A minibinder against a CarD family transcriptional regulator

An arginine sits on a strand of our target, its long, positively charged side chain surrounded by greasy neighbors: isoleucines, a methionine, a proline. The target is a CarD family transcriptional regulator from Alphaproteobacteria, and the binder is a 65-residue minibinder. Every structure and every change in binding here is a computational prediction, unconfirmed by measurement.

Here is the target: MPSKKLDFKTGQYVVYPTQGVGKLLRIEEQTIAGQKIKMLVIDFDRNHMTLRVPVDRAEISGLRPLTSAKKMDEAIASAKGKAGAKRMIWARRAQQYEENINSGDPMKLAEVVRDLQRRSASDTMTFSARQLYLRALERMAQEFAVLHKMDLDAASEKIEDILGVPKEIDLNAADEDDEDDEEPDEDES

And here is the starting binder: NIEKWGENFKFFIQFFFGDDSPEITKKFKKFFEKYKDEAPDIPDDDDEFLDLLDKALKAFLAELQ

Here is the predicted structure of the unmutated complex.
């Protein structure tokens, strides 16, 4: 069977589950180990990486075109919901979040963002939870940025604005008068 | 760098052998660790990169026989 199940075009943006958004620079044919192999040359500028993916392996590897703006909007909307129940210990939840991030699926990315976003300005997060959140947010923002023709930082900010994520306390500005910040659990409404 | 090269090499191993070969995966990991210790610098030039990839793949295939 020919290997042309997906029809990728030069200049097209694509998504690879473990690398995020890349740009198809060209399609080339080279002889490697005695076989003529048609391959996609994809640049992942954010990661400073160029991958050469045989066309025959593209679909199986999880390579896909950008999601639609409509499906991205649905994914972001799903991230507005309440966090899922915490039925497992953190180690198991973190493993599930890793799998969701590496799936490349916008709806699964949205689940990570939903569950791990800050819900109040004083909310504290562990380092590992924050890293998982930021990775999932960046993956969504990479596609959002291309879909809406903005840079990555603006896309991240826009997504968080849509979700209502509180801005992190600016310690430099907030700390001019603050010499003791040892009791973070004060709640005033 | 060497990790970027390894990702590309993995795609070609999967092209030749498919996705579900634990034995090949184990042999690849051993080959890659040895290769990493002895490999030249990974070139930026596409022709040199592809030549290096071709030679490495041939060496790996030879070890499987």
């Amino acid at each position: 069977m020919p290997s042309k199940k997906l029809d990728f075009k030069t200049g097209q943006y694509v998504v690879y589950p473990t690398q995020g958004v890349g740009k198809l620079l060209r399609i080339e044919e080279q002889t490697i180990a005695g076989q003529k192999i048609k391959m996609l040359v994809i640049d992942f500028d954010r990661n400073h990486m160029t991958l050469r993916v045989p066309v025959d392996r593209a679909e199986i590897s999880g390579l896909r075109p950008l999601t639609s703006a409509k499906k991205m909007d649905e994914a972001i909307a799903s991230a507005k919901g309440k966090a899922g129940a915490k039925r497992m210990i953190w180690a198991r939840r973190a493993q599930q979040y890793e799998e969701n991030i590496n799936s490349g699926d916008p709806m699964k990315l949205a689940e990570v963002v939903r569950d791990l976003q800050r819900r109040s300005a004083s909310d504290t997060m562990t380092f590992s939870a924050r890293q998982l959140y930021l990775r999932a947010l960046e993956r969504m923002a990479q596609e959002f940025a291309v879909l809406h023709k903005m840079d990555l930082d603006a896309a991240s900010e826009k997504i968080e604005d849509i979700l209502g994520v509180p801005k992190e306390i600016d310690l430099n500005a907030a700390d001019e008068d603050d010499e003791d910040d040892e009791e973070p659990d004060e709640d005033e409404s | 760098n060497i990790e970027k090269w390894g990702e590309n090499f993995k795609f070609f191993i999967q092209f030749f052998f498919g996705d579900d070969s634990p034995e090949i995966t184990k042999k690849f990991k051993k080959f890659f660790e040895k290769y990493k210790d002895e490999a030249p610098d990974i070139p930026d030039d596409d022709d040199e990169f592809l030549d290096l990839l071709d030679k490495a793949l041939k060496a790996f295939l030879a070890e499987l026989q």

That arginine is the target's Arg52. In the starting model, the binder lays its first helix across the strands around it, while a loop and the third helix approach alongside. Mutations are always in the binder, and each design is compared with the parent sequence, meaning the best one so far.

We begin with F12I, which one would expect to bind about as tightly as the parent sequence. In the first helix, Phe12 spreads over the target's Ile32, Ile37, Met39, Arg52 and Pro54. Isoleucine reaches only Ile32 and Pro54, so the ring's broad coverage seems dispensable. The parent stays.

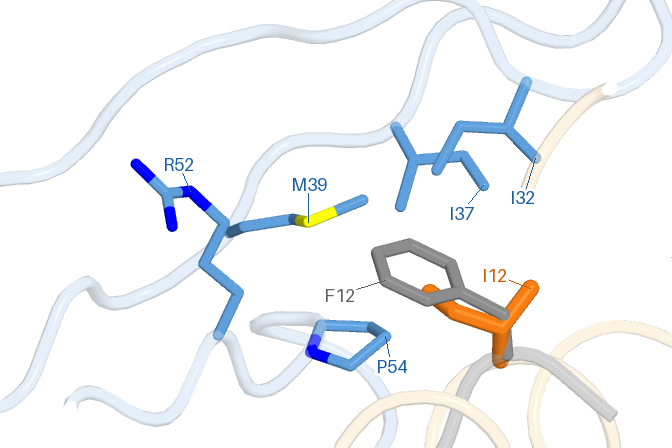
F12I beside the target's Ile32, Ile37, Met39, Arg52 and Pro54, with the old side chain gray, the new one orange and target residues blue. The close-ups each come from a single predicted structure, whose polar contacts are dashed; only those that persist from model to model count as bonds in the text.

D19Y weakens the predicted association. Asp19, in the loop after the first helix, forms a salt bridge with the target's Arg57. Tyrosine has no charge to offer, which may explain the loss, though the variant cannot be placed reliably. We keep aspartate.

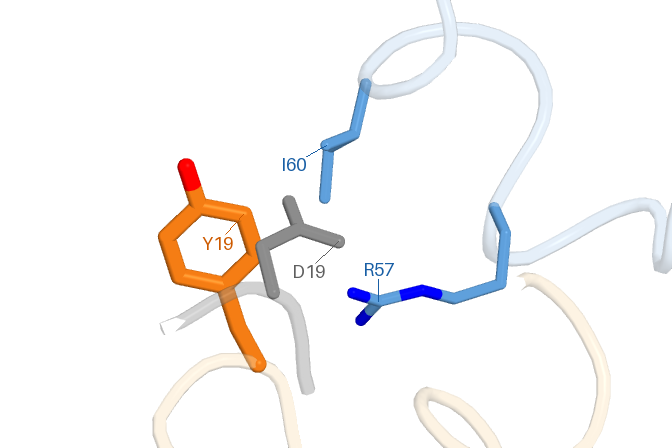
D19Y with the target's Arg57 and Ile60.

F11L/F15Y leaves the modelled hold tighter. Both sit in the first helix. Leu11 retains the phenylalanine's contacts with the target's Leu51 and Val53 but leaves Tyr16. Tyr15 still lies over the target's Ile37, Pro54 and Arg57, loses Asp56, and brings a hydroxyl capable of hydrogen bonding. We cannot divide the credit, and both enter the parent sequence.

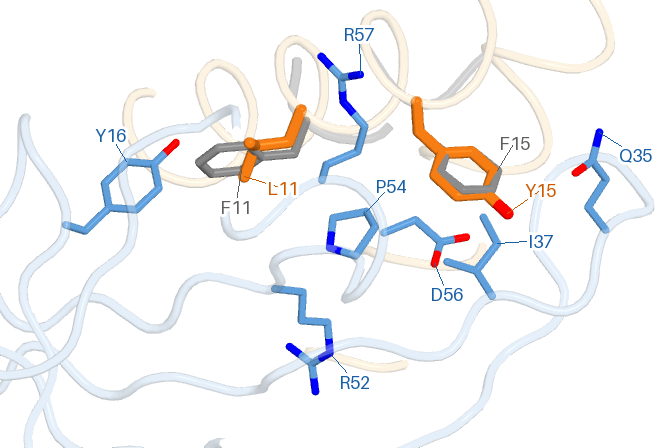
F11L/F15Y among the target's Tyr16, Gln35, Ile37, Arg52, Pro54, Asp56 and Arg57.

With E7M, computed affinity holds about steady. Glu7, early in the first helix, hydrogen-bonds to the target's Tyr16 and touches Met49 and Leu51. Methionine trades that bond for contact with the target's Gln19, keeping Met49. The exchange looks even, and we retain glutamate.

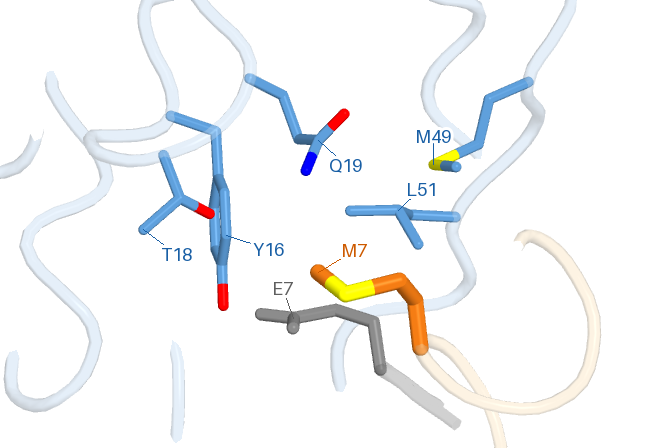
E7M near the target's Tyr16, Thr18, Gln19, Met49 and Leu51.

E7D is also predicted to perform like the parent. The shorter acid gives up glutamate's contacts and only grazes the target's Gln19. Apparently the hydrogen bond to Tyr16 contributes little overall. The parent is unchanged.

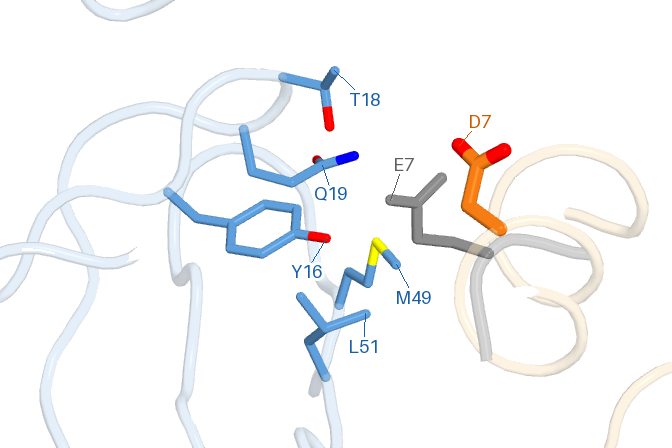
E7D near the target's Tyr16, Thr18, Gln19, Met49 and Leu51.

K58L is predicted to bind more weakly than the parent. Lys58, in the third helix, rests against Ala33 in a target loop. Leucine might seem a natural partner for alanine, yet no dependable arrangement emerges, and the contacts do not tell us why. Lysine stays.

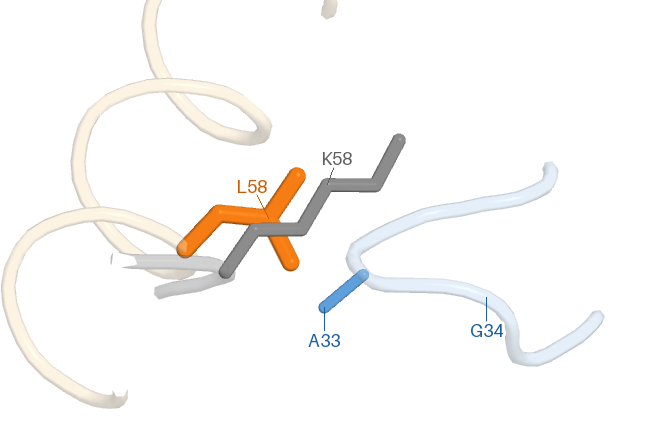
K58L beside the target's Ala33 and Gly34.

K4E is expected to bind more tightly than the parent. Near the binder's amino terminus, Lys4 touches the target's Met49 and Thr50 but brings its positive charge close to Arg52. Glutamate keeps those contacts, and relief of the repulsion plausibly explains the gain, even though the binder's Glu7 loses its hydrogen bond. We carry K4E forward.

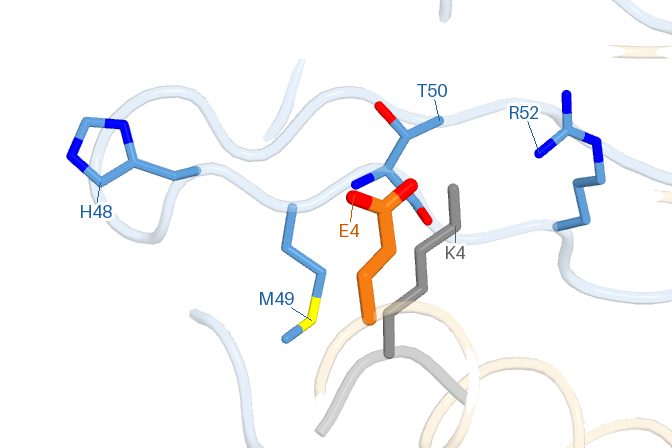
K4E with the target's His48, Met49, Thr50 and Arg52.

F12Q greatly weakens the computed association, and the model finds no convincing placement. Glutamine puts a polar amide where phenylalanine covered the target's Ile32, Ile37 and Met39. Since isoleucine was tolerated, the likely problem is burying a polar group against a greasy surface. We discard it.

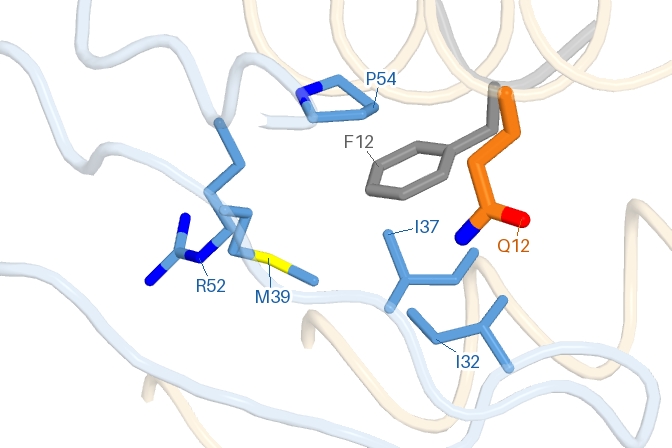
F12Q laid onto the earlier design's pose, with the target's Ile32, Ile37, Met39, Arg52 and Pro54.

E4I/F12W/L50D leaves the predicted grip looser. Ile4 keeps the target's Met49 but loses Thr50. Trp12 covers much the same patch as phenylalanine and hydrogen-bonds to the backbone of the target's Arg52. In the third helix, Asp50 turns leucine's contact with that arginine into a salt bridge, but approaches the target's negatively charged Glu28. Repulsion or bulk could outweigh the new bonds; we cannot single out a cause. None is kept.

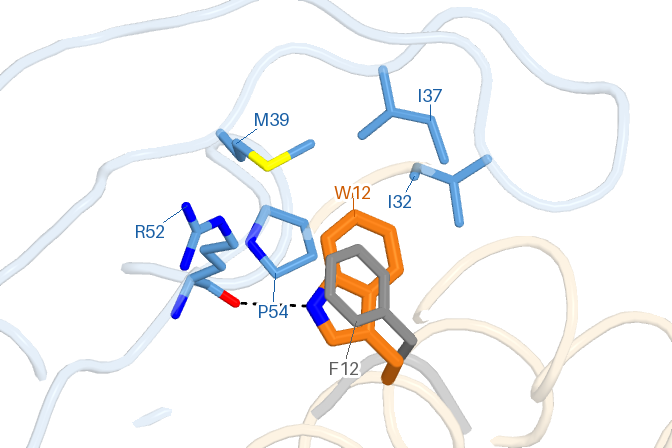
F12W against the target's Ile32, Ile37, Met39, Arg52 and Pro54.

With Q14D/P40N/D46S, modelled affinity rises. In the first helix, Gln14 only brushed the target's Arg57, whereas Asp14 makes a backbone hydrogen bond with it. Position 40, in the second helix, has no lasting target contact either way. Ser46, in the loop before the third helix, surrenders aspartate's salt bridges to the target's Arg26 and Arg52. The binder's Glu7 also regains its bond to the target's Tyr16. No mutation is isolated, so all go forward together.

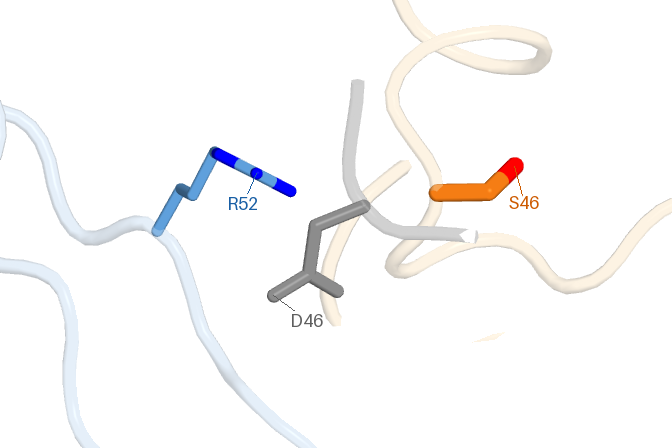
D46S near the target's Arg52, with the old binder laid onto the new pose.

L50Y is predicted to underperform the parent. Leu50 leans on the target's Arg52; tyrosine adds hydrogen bonds to Glu28 and Arg52 and reaches Gln30 and Met39. Yet the binder's Glu7 loses its contacts with the target's Tyr16 and Leu51. Perhaps the larger ring shifts the whole binder, so a richer local interface brings no net gain. Leucine stays.

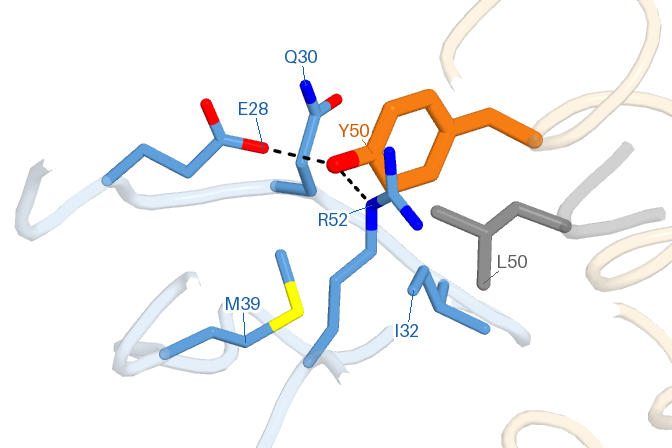
L50Y among the target's Glu28, Gln30, Ile32, Met39 and Arg52.

Y15E/F16N is expected to bind far more weakly. In the parent, Tyr15 hydrogen-bonds to the target's Gln35 and covers Ile37, Pro54 and Arg57, while its helix neighbor Phe16 lies against Ile32, Ala33, Gln35 and Ile37. Replacing both rings with smaller polar groups probably removes much of the hydrophobic core, and no trustworthy complex results. Both rings remain.

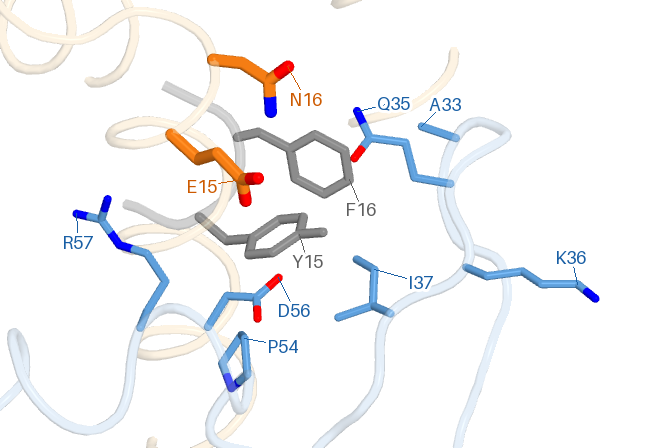
Y15E/F16N laid onto the earlier design's pose, with the target's Ala33, Gln35, Lys36, Ile37, Pro54, Asp56 and Arg57.

One would expect E7K/L11Q/D14I to bind much more weakly than the parent. Lys7 leaves the target's Tyr16 and Leu51 for Met49. Gln11 hydrogen-bonds to the target's Tyr16 and touches Pro54, but abandons Leu51 and Val53. Ile14 loses the backbone bond to the target's Arg57. Since position 7 has tolerated change, suspicion falls on the other two, though lysine was never tried alone. We drop the set.

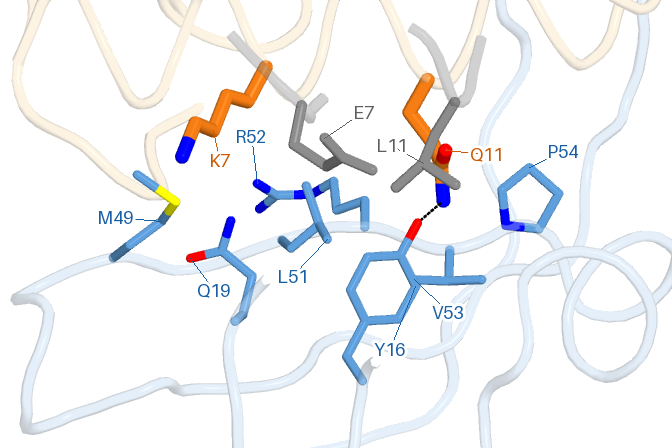
L11Q and E7K with the target's Tyr16, Gln19, Met49, Leu51, Arg52, Val53 and Pro54.

Y15I sharply weakens the predicted association. Isoleucine still touches the target's Ile37 and Pro54, but loses tyrosine's hydrogen bond to Gln35 and its contact with Arg57. The binder's Asp14 swaps its backbone bond for a salt bridge with that arginine, without rescuing the design. Being hydrophobic seems insufficient here; the ring's reach probably matters. Tyrosine stays.

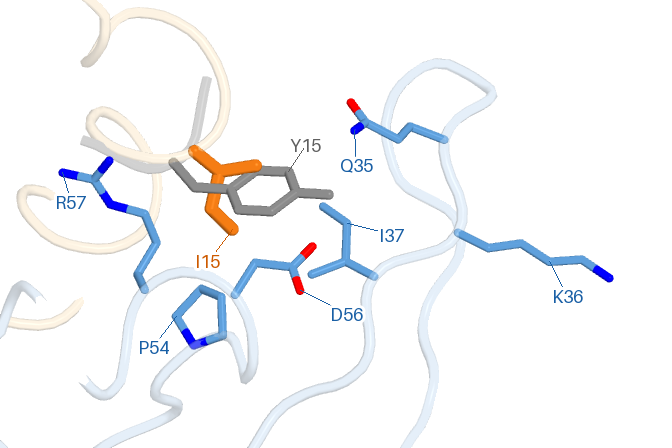
Y15I with the target's Gln35, Lys36, Ile37, Pro54, Asp56 and Arg57.

D14H/D19W leaves the computed hold looser. His14 only skims the target's Arg57, and Trp19 exchanges aspartate's salt bridge with that arginine for contact with Ile60. As with D19Y, removing negative charge near Arg57 appears costly, although these two mutations cannot be separated. We keep both aspartates.

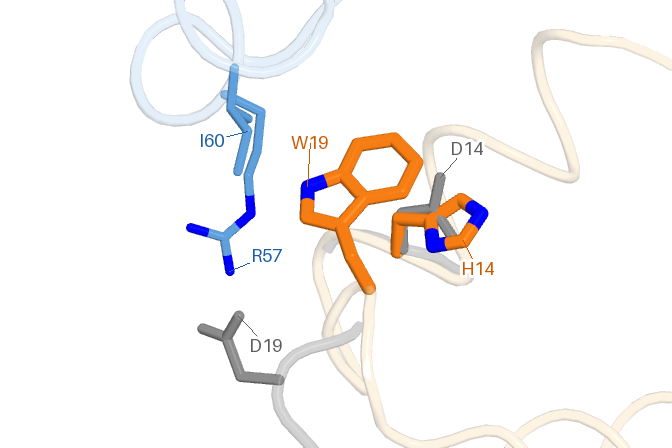
D19W and D14H near the target's Arg57 and Ile60, with the old binder laid onto the new pose.

With F12L, predicted affinity goes up. Leucine keeps the target's Ile32 and Met39 while letting go of Ile37 and Arg52, and the binder's Leu50 picks up the target's Gln30. A compact, greasy side chain may let the surfaces settle together better. Isoleucine only matched phenylalanine, in an earlier parent, so shape may count too. F12L joins the parent sequence.

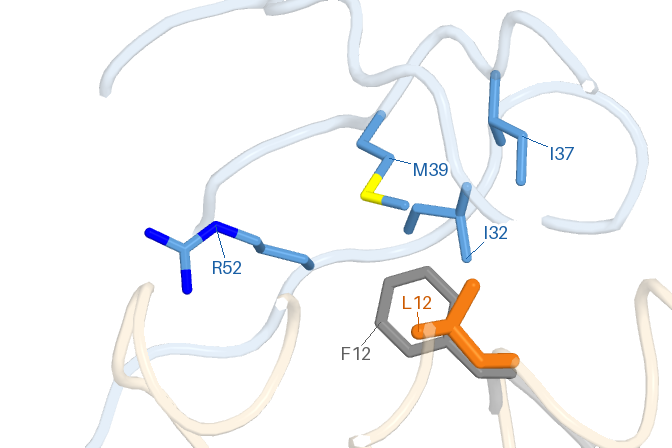
F12L beside the target's Ile32, Ile37, Met39 and Arg52.

G6A is modelled as underperforming the parent. Neither residue, just ahead of the first helix, stays in contact with the target. However, the binder's Glu7 loses the target's Tyr16, and Leu12 loses Met39. Glycine may permit a backbone shape that seats the helix well, but that is a guess. We retain it.

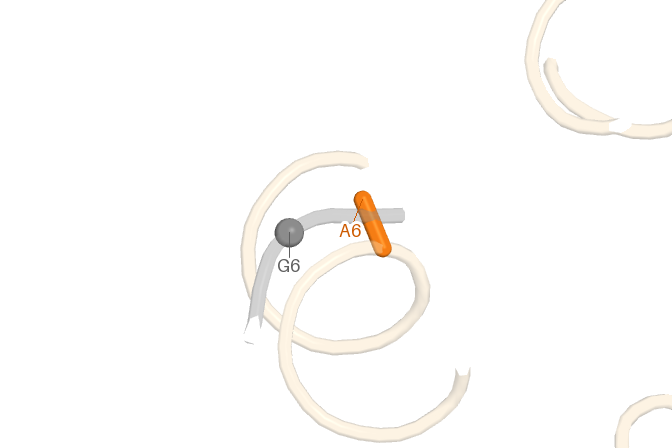
G6A, with no target residue close enough to be drawn.

K27V/K36R/D45N is predicted to show weaker binding than the parent. Positions 27 and 36, in the second helix, make no persistent target contact before or after. Loop residue Asp45 hydrogen-bonds with the target's Thr50 and Arg52 through backbone atoms, and asparagine still bonds to both. The binder's Leu11 loses the target's Tyr16. Lost negative charge near Arg52 or a disturbed second helix could be responsible; the contacts do not decide. None is adopted.

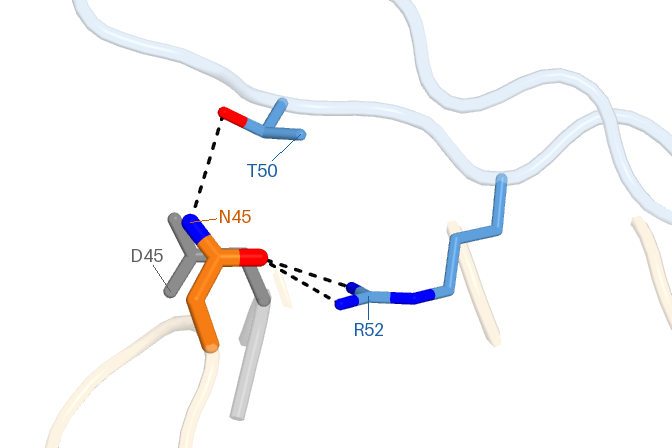
D45N by the target's Thr50 and Arg52, with the old binder laid onto the new pose.

Our best design therefore carries K4E/F11L/F12L/Q14D/F15Y/P40N/D46S. It is predicted to bind far better than the starting one, with a confidently modelled interface.

Here is its sequence: NIEEWGENFKLLIDYFFGDDSPEITKKFKKFFEKYKDEANDIPDDSDEFLDLLDKALKAFLAELQ

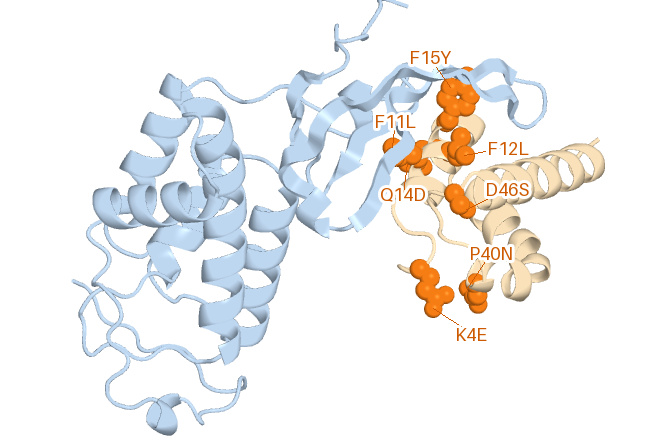
The final complex, with the target pale blue, the binder pale orange and side chains that differ from the start as orange spheres.

So what does this target want? The predictions favor a hydrophobic face on the binder's first helix: Leu11 against the target's Tyr16 and Val53, Leu12 against Ile32 and Met39, and the rings of Tyr15 and Phe16 around Ile37. The clearest evidence is for a nonpolar side chain at 12, preferably leucine, and a ring at 15. Support for 11 and 16 comes only from combined mutations.

Around that core, the predictions favor acids near the target's arginines: the binder's Asp19 and probably Asp14 by Arg57, Asp45 by Arg52, and glutamate over lysine at 4. The binder's Asn8 and Asp47 also bond with Arg52, and Asp54 with Ala33, but these were never varied. Position 7 is forgiving, while Gly6, Leu50 and Lys58 are best left as they are. Avoid polar groups in the core and positive charge beside the target's Arg52, and do not assume that an extra hydrogen bond or salt bridge will improve predicted binding.